Researcher: The target is an anti-anti-sigma factor from Thermomonosporaceae, possibly just one domain of it: MTVWRTTGGEGGPDPGAREAPRYDIVEHDSALLRITAASGAPRVLLAGEVDVSNTAEVARALRAVQERASGDLHADLAGVEFMDVAGLRAFSEAARALHDRGGLLVLHGVPLHIERLFTLIGWHTTPGLEIHCPPPR

The starting binder is a nanobody, numbered sequentially along its chain: DVQLVESGGGLVQPGGSLRLSCAASESSFRYYTMAWYRQGPGEQRELVAVITSSGSTWYADSVKGRFTISRDNAKNMVYLLMSNLRPEDTAVYYCNRRGREPWGQGTQVTVSS

Here is the predicted structure of the unmutated complex.
């Protein structure tokens, strides 16, 4: 069980990120990108770089978790160092698909530079998408 | 999820202004993408404005340049400043986390001379 530390005054920890599940399913594993999923929660973990070379694998992994669970889907992006527009599109399209079923795609630990990319292209408000950034340092 | 209470509605003349407030009951509010919706008589609920956790915004074309969404994470509040109001803005306004159940009671805005 993971316990979050808050920075005071601004409210509680990021909901849906407090319980670190066991990531026991390897959905994709390459030099550039590792994607793992939890068998016990609708959650994936991405580490590395997301670009046009691997967005099909991202989409497939998100769909596989979606098929195992109803409701919201959670993706931990704290370990994602880079994302191009193809990566942003893959998450936006997955969020729209979830929205059509009444769910959210919640992105956790999103580095500020990636959140800024979503904002620059106007996809930060994609239906079904919610972006959680770490607190400022 | 959060409990949300809308307030600040009322009767206003065309061209007038009104500020709606949305109070959230939960400290995790600052992570949520929040939105205002509205529902006119006999109409479906429609999305009006969105604000992300980082403060980025979006507006429906029908309200761009007239409405401003904002948030105060320290107070767990979302606001909608409505300016240059028109009769077609008459509706019950709802604050919500992107269409999630349950909906609050809303706050009535009536634009009439």
């Amino acid at each position: 069980m993971t316990v979050w530390r808050t920075t005071g005054g601004e409210g509680g920890p990021d909901p849906g990120a407090r319980e670190a599940p066991r990531y026991d399913i390897v959905e994709h594993d390459s030099a550039l990108l590792r994607i793992t999923a939890a068998s016990g929660a609708p959650r994936v973990l991405l580490a590395g770089e997301v670009d046009v070379s691997n967005t099909a694998e991202v989409a497939r992994a998100l769909r596989a978790v979606q098929e195992r669970a109803s409701g919201d889907l959670h993706a931990d992006l704290a370990g994602v160092e880079f994302m191009d527009v193809a990566g942003l599109r893959a998450f936006s399209e997955a969020a729209r698909a979830l929205h059509d079923r009444g769910g959210l795609l919640v992105l956790h630990g999103v580095p500020l530079h990636i959140e800024r990319l979503f904002t620059l292209i106007g996809w930060h408000t994609t239906p079904g998408l919610e972006i959680h950034c770490p607190p400022p340092r | 999820d959060v409990q949300l209470v809308e307030s600040g509605g009322g009767l206003v003349q065309p061209g007038g202004s009104l500020r709606l407030s949305c109070a959230a009951s939960e400290s995790s509010f600052r992570y949520y993408t929040m939105a205002w919706y509205r529902q006119g008589p006999g109409e479906q609920r429609e999305l009006v404005a969105v604000i992300t956790s980082s403060g980025s915004t979006w507006y429906a074309d029908s309200v761009k340049g007239r409405f401003t969404i904002s948030r105060d994470n320290a107070k767990n509040m979302v606001y909608l400043l409505m300016s240059n109001l028109r009769p077609e803005d008459t509706a019950v306004y709802y604050c919500n986390r992107r269409g999630r159940e349950p909906w609050g009671q809303g706050t009535q805005v009536t634009v009439s001379s």

Modeller: Every structure and effect discussed here comes from computational prediction, not from measurement.

Researcher: In the nanobody's CDR1, Arg30 lies against target Glu10 and hydrogen-bonds to its backbone, Tyr32 rests on target Pro15, and Thr33 touches target Glu130 with a backbone hydrogen bond. What does Arg30→Glu + Tyr32→Phe + Thr33→Val do?

Modeller: It is predicted to destabilize the complex, so the starting design remains the parent sequence. No reliable binding arrangement emerges. Glu30 might repel target Glu10, but the three swaps cannot be judged separately.

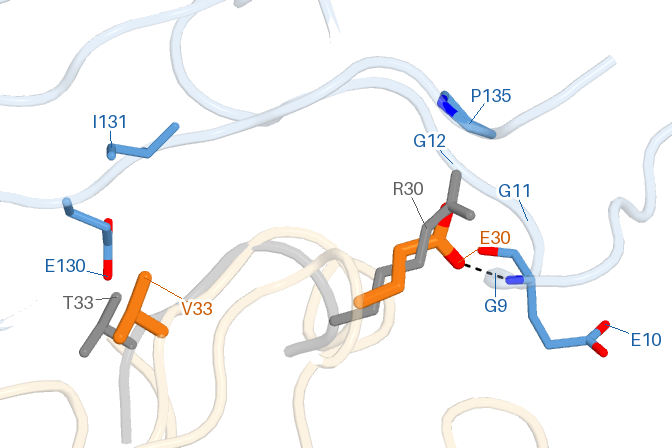
Arg30→Glu and Thr33→Val near target Glu10 and Glu130, with old side chains gray, new ones orange and target residues blue. The close-ups each come from a single predicted structure, whose polar contacts are dashed; the discussion ignores those that don't recur across predictions.

Researcher: What about Tyr31→Gly + Val50→Arg + Ser56→Glu? Tyr31 covers target Pro13, Asp14, Pro15 and His132, with a backbone hydrogen bond to His132. In CDR2, Val50 touches target Thr125, while Ser56 hydrogen-bonds to target Thr119 and sits against His124.

Modeller: Predicted binding is reduced, and the nanobody's placement becomes uncertain. Removing a broad ring could cost packing, as could forcing long charged side chains into spots held by small ones.

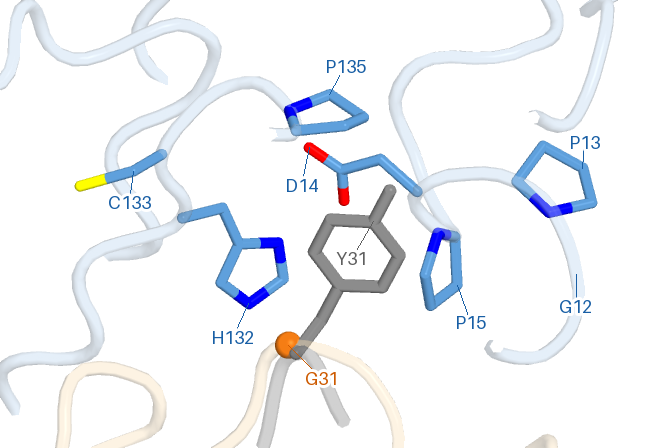
Tyr31→Gly, overlaid on the parent structure, near target Pro13, Asp14, Pro15 and His132.

Researcher: And Tyr31→Phe + Ser56→Thr, at the residues facing target Pro13 to Pro15 and His132, and Thr119 and His124?

Modeller: The pair is predicted to be harmful, with no dependable docking. One swap removes a hydroxyl and the other adds a methyl, but the contacts don't reveal which matters.

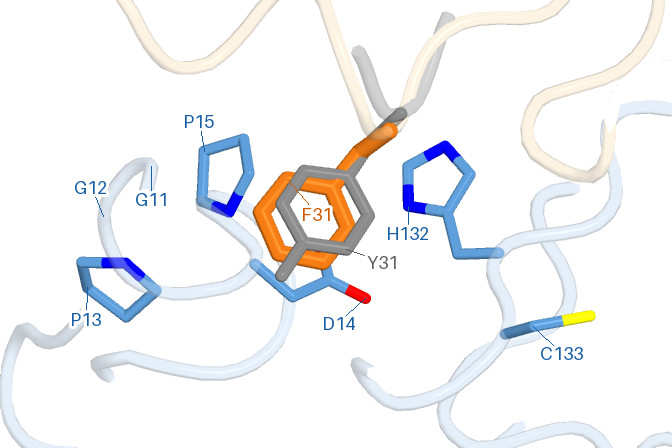
Tyr31→Phe beside target Pro13, Asp14, Pro15 and His132.

Researcher: How does Tyr31→Asp fare alone, replacing the ring that lies on those prolines, Asp14 and His132 of the target?

Modeller: Predicted binding is reduced, and the binding geometry is unresolved. In this arrangement the ring probably supplies packing that a short acid cannot, particularly next to the target's acidic Asp14.

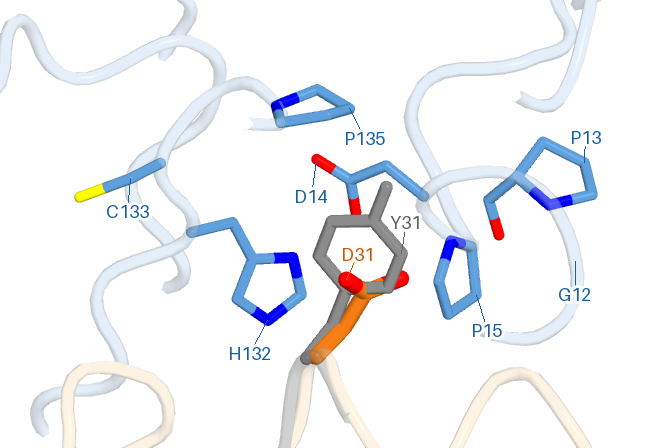
Tyr31→Asp, overlaid on the parent structure, near target Pro13, Asp14, Pro15 and His132.

Researcher: Trp58 in CDR2 leans on target Thr125, and Arg98 in CDR3 hydrogen-bonds to the backbone of target Thr125 and Thr126. What comes of Trp58→Ser + Arg98→Asn?

Modeller: This variant is predicted to destabilize the complex. It has no trustworthy placement, perhaps because shortening both residues loosens the hold on one target loop.

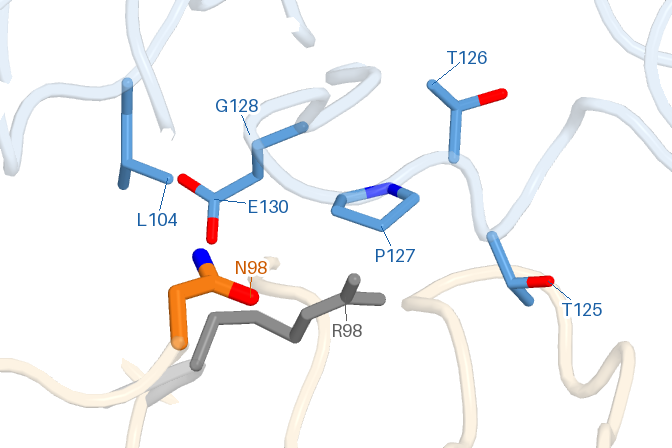
Arg98→Asn, overlaid on the parent structure, near target Thr125, Thr126, Pro127 and Gly128.

Researcher: Glu101 in CDR3 has no persistent contact with the target. What does Glu101→Arg do?

Modeller: It is predicted to be helpful, and the variant becomes the parent sequence. Arg101 has no persistent contact either, and nanobody Tyr32 leaves target Pro15, so direct contacts don't explain the gain. A more positive CDR3 may suit the target's acidic Asp72 and Glu130.

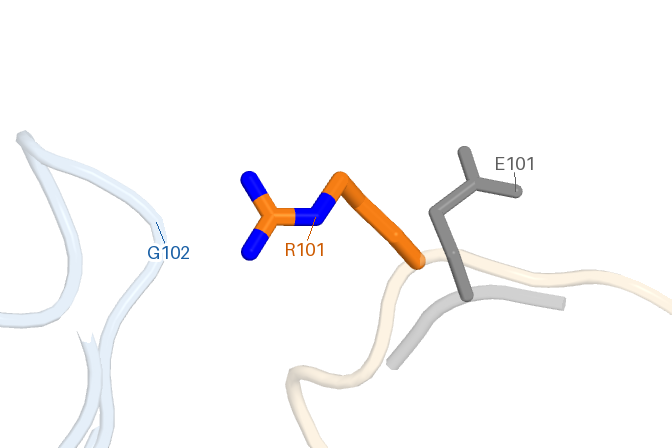
Glu101→Arg near target Gly102.

Researcher: Tyr32 now rests on target Glu130, while Arg100 forms a salt bridge with target Asp72 and lies along Leu104. What about Tyr32→Ser + Arg100→Tyr?

Modeller: Predicted binding is sharply reduced, with no convincing docked structure. Tyrosine cannot form that salt bridge, a plausible cost, though the ring at 32 disappears at the same time.

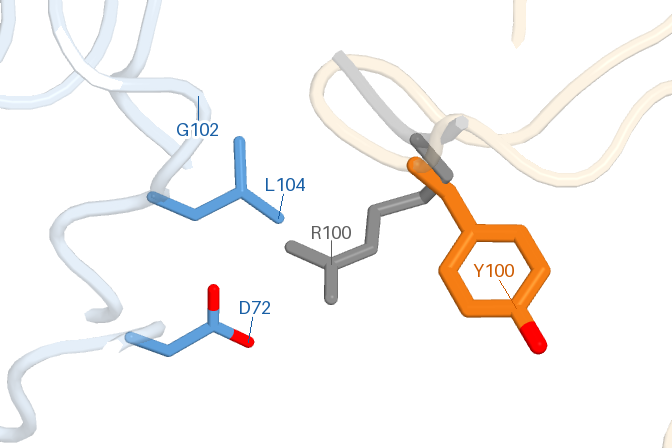
Arg100→Tyr, overlaid on the parent structure, near target Asp72, Gly102 and Leu104.

Researcher: In CDR1, Ser28 touches target Pro15, and Tyr31 contacts target Pro13, Asp14 and His132. Trp58 still meets target Thr125. How does Ser28→Thr + Tyr31→Asp + Trp58→Asn fare?

Modeller: It is predicted to destabilize the complex severely, leaving the nanobody's position unclear. Losing two aromatic surfaces may strip away packing with nothing to compensate.

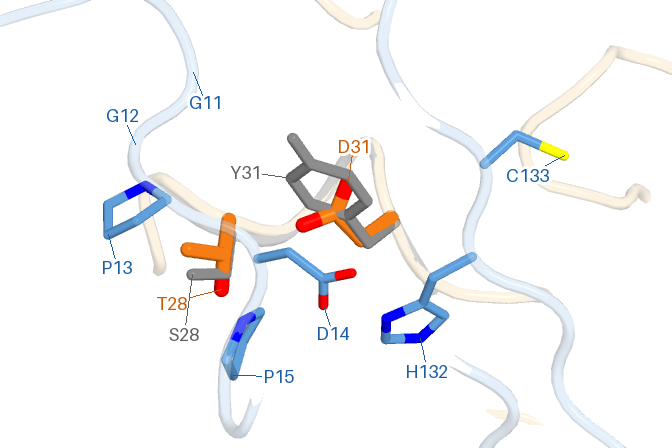
Ser28→Thr and Tyr31→Asp, overlaid on the parent structure, near target Pro13, Asp14, Pro15 and His132.

Researcher: And Trp58→Asn by itself, at that contact with target Thr125?

Modeller: That swap is predicted to be very harmful. No arrangement is well supported, which suggests this parent sequence relies on the tryptophan's bulk against the loop.

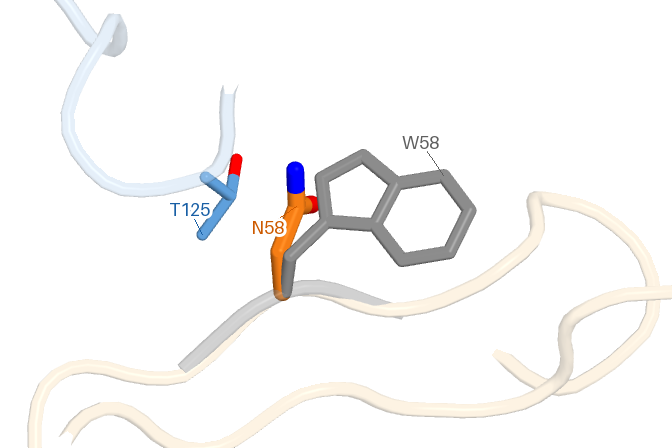
Trp58→Asn, overlaid on the parent structure, beside target Thr125.

Researcher: What about Tyr31→Asp + Trp58→Asn + Arg98→Asn? Tyr31 meets target Pro13, Asp14 and His132, and Trp58 meets target Thr125. Arg98 currently hydrogen-bonds to the backbone of target Thr125 and touches Pro127.

Modeller: Predicted binding is greatly improved, and this becomes the parent sequence. The nanobody shifts on the target. Asp31 keeps only the backbone hydrogen bond to target His132, while Asn58 touches and hydrogen-bonds to target Thr125. Asn98 sits on target Pro127, hydrogen-bonds to the backbone of Thr126 and Leu129, and pairs its own backbone with that of Gly128.

Elsewhere, framework Tyr37 gains a hydrogen bond to target His99, Arg97 settles on target Leu104, and Arg100 presses against target Asp72. Nanobody Ser28, Ser53 and Ser54 lose their contacts with target Pro15, Ile131 and Glu115, respectively.

Each swap has appeared in a losing variant, so the benefit seems to depend on the combination. Smaller residues may allow a new fit in which asparagine's amide reaches the loop's exposed backbone.

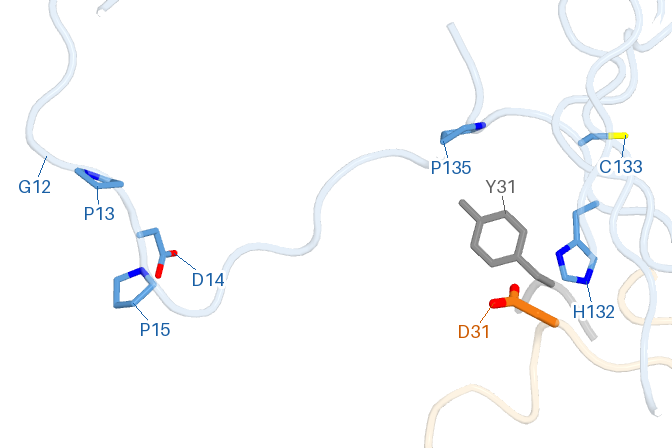
Tyr31→Asp near target Pro13, Asp14, Pro15 and His132.

Researcher: Val50 and Asn58 both touch target Thr125, with Asn58 also hydrogen-bonding to it. What does Val50→Ile + Asn58→Arg do?

Modeller: The pair is predicted to stabilize the complex, and both swaps enter the parent sequence. Ile50 reaches target Pro127 as well as Thr125. Arg58 stays against Thr125 without the hydrogen bond and comes near target Arg96, a like charge. Nanobody Ser56 gains a hydrogen bond to target His124, and Asn98 trades its bond to the target's Thr126 backbone for one to Gly128. Fuller coverage of the loop may outweigh any repulsion, though neither swap can take the credit alone.

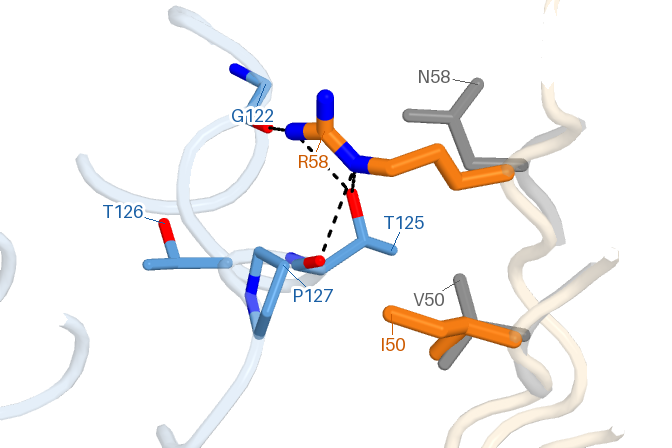
Val50→Ile and Asn58→Arg near target Thr125, Thr126 and Pro127.

Researcher: Tyr32 now only grazes target Glu130. Asn98 lies on target Pro127 and Gly128, bonding to the backbone of Gly128 and Leu129. Arg101 now touches target Gly102 with a hydrogen bond between backbones. What about Tyr32→Lys + Asn98→Arg + Arg101→Glu?

Modeller: A large drop in binding is predicted, and no credible docking remains. Arginine may be too long for the shifted fit at 98, and Glu101 reverses an earlier gain, but Lys32 could also contribute.

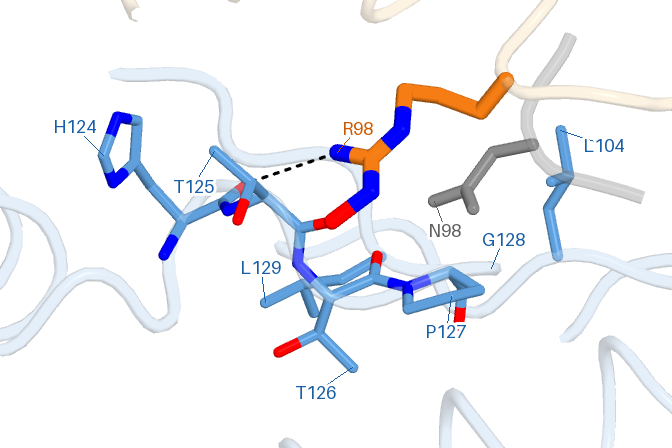
Asn98→Arg near target Thr126, Pro127, Gly128 and Leu129.

Researcher: What happens with Tyr32→Ile alone, at that light contact with target Glu130?

Modeller: It is predicted to be strongly harmful. Ile32 has no lasting target contact, and the nanobody moves. Asp31 loses its backbone bond to target His132, and Asn98 comes off target Pro127. The tyrosine may therefore support the shape of the binding loops more than it grips the target.

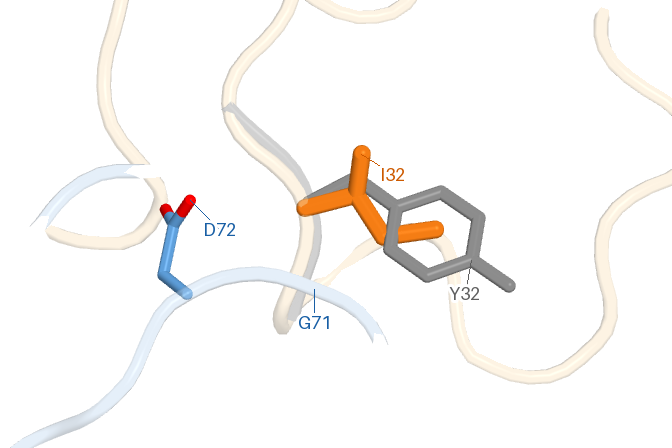
Tyr32→Ile near target Gly71 and Asp72, with the parent overlaid on the variant's structure.

Researcher: And Asn98→Leu, where the asparagine nestles on target Pro127 and Gly128 and bonds to the loop's backbone?

Modeller: Predicted binding is much reduced, with no settled placement. Leucine is similar in size but has no side-chain hydrogen-bonding groups, so the amide is probably what suits this spot.

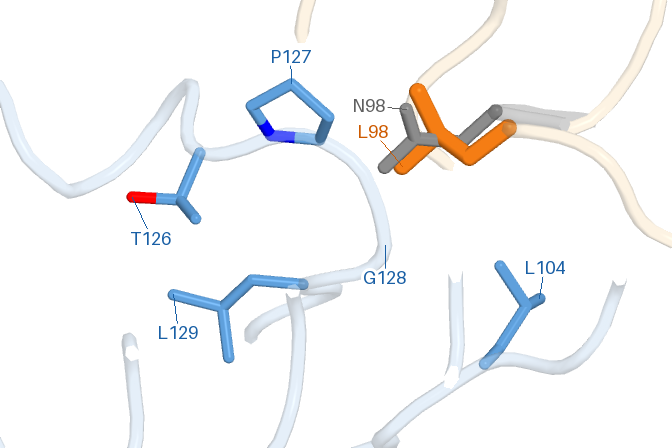
Asn98→Leu, overlaid on the parent structure, near target Pro127, Gly128 and Leu129.

Researcher: Arg58 touches target Thr125 and sits close to target Arg96. What does Arg58→Phe do?

Modeller: It is predicted to destabilize the complex substantially. Phe58 still touches Thr125 and removes the like-charge pairing, so the contacts don't explain the loss. The shifted fit may prefer a flexible or polar side chain, even though tryptophan serves in the earlier arrangement.

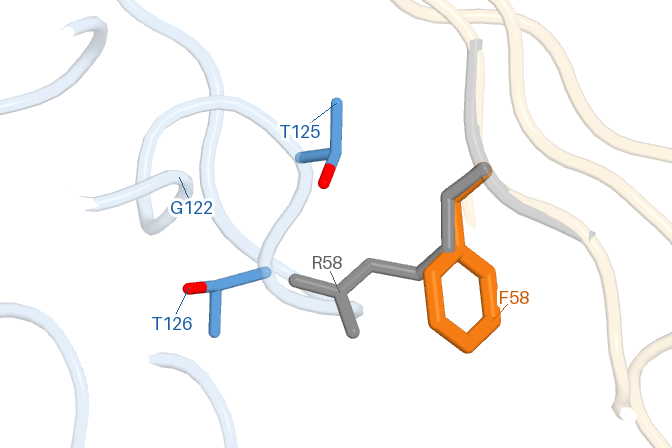
Arg58→Phe near target Gly122, Thr125 and Thr126.

Researcher: Which design comes out best overall?

Modeller: The one carrying Tyr31→Asp + Val50→Ile + Trp58→Arg + Arg98→Asn + Glu101→Arg. Its interface is modelled with confidence, and its predicted binding is greatly improved over the start.

Its sequence is: DVQLVESGGGLVQPGGSLRLSCAASESSFRDYTMAWYRQGPGEQRELVAIITSSGSTRYADSVKGRFTISRDNAKNMVYLLMSNLRPEDTAVYYCNRNGRRPWGQGTQVTVSS

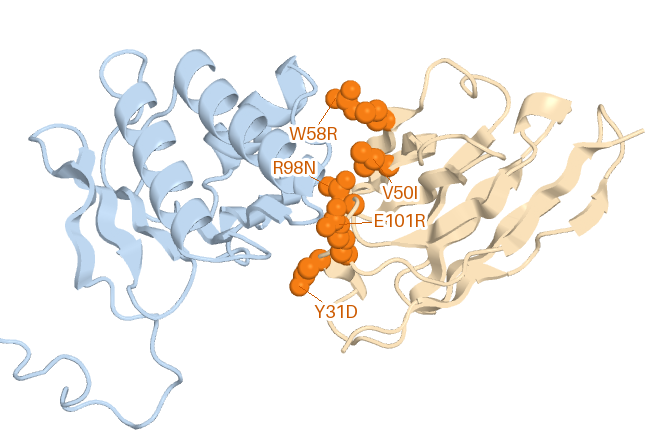
The whole final complex, with the target pale blue, the nanobody pale orange and side chains that differ from the start as orange spheres.

Researcher: What does this target want from a binder?

Modeller: The predictions favor close coverage of the target loop from His124 to Gly128, continuing into Leu129. Nanobody position 98 suits a small amide that bonds to this backbone, 50 a branched hydrophobic residue over Thr125 and Pro127, and 56 a small hydroxyl for His124. Arginine at 58 covers Thr125.

They also favor a positive CDR3. Arg97 and Arg100 form salt bridges with target Glu130 and Asp72, respectively, and both lie on target Leu104, while Arg101 meets target Gly102. Nanobody Asp31 and Thr33 make backbone hydrogen bonds to target His132 and Glu130, and Tyr37 bonds to target His99.

In this arrangement, the predictions argue against leucine at 98, phenylalanine at 58 and replacing Tyr32, however slight its contact looks. They also caution against shrinking the aromatics at 31 or 58 singly, since those swaps are favored only together and alongside Asn98.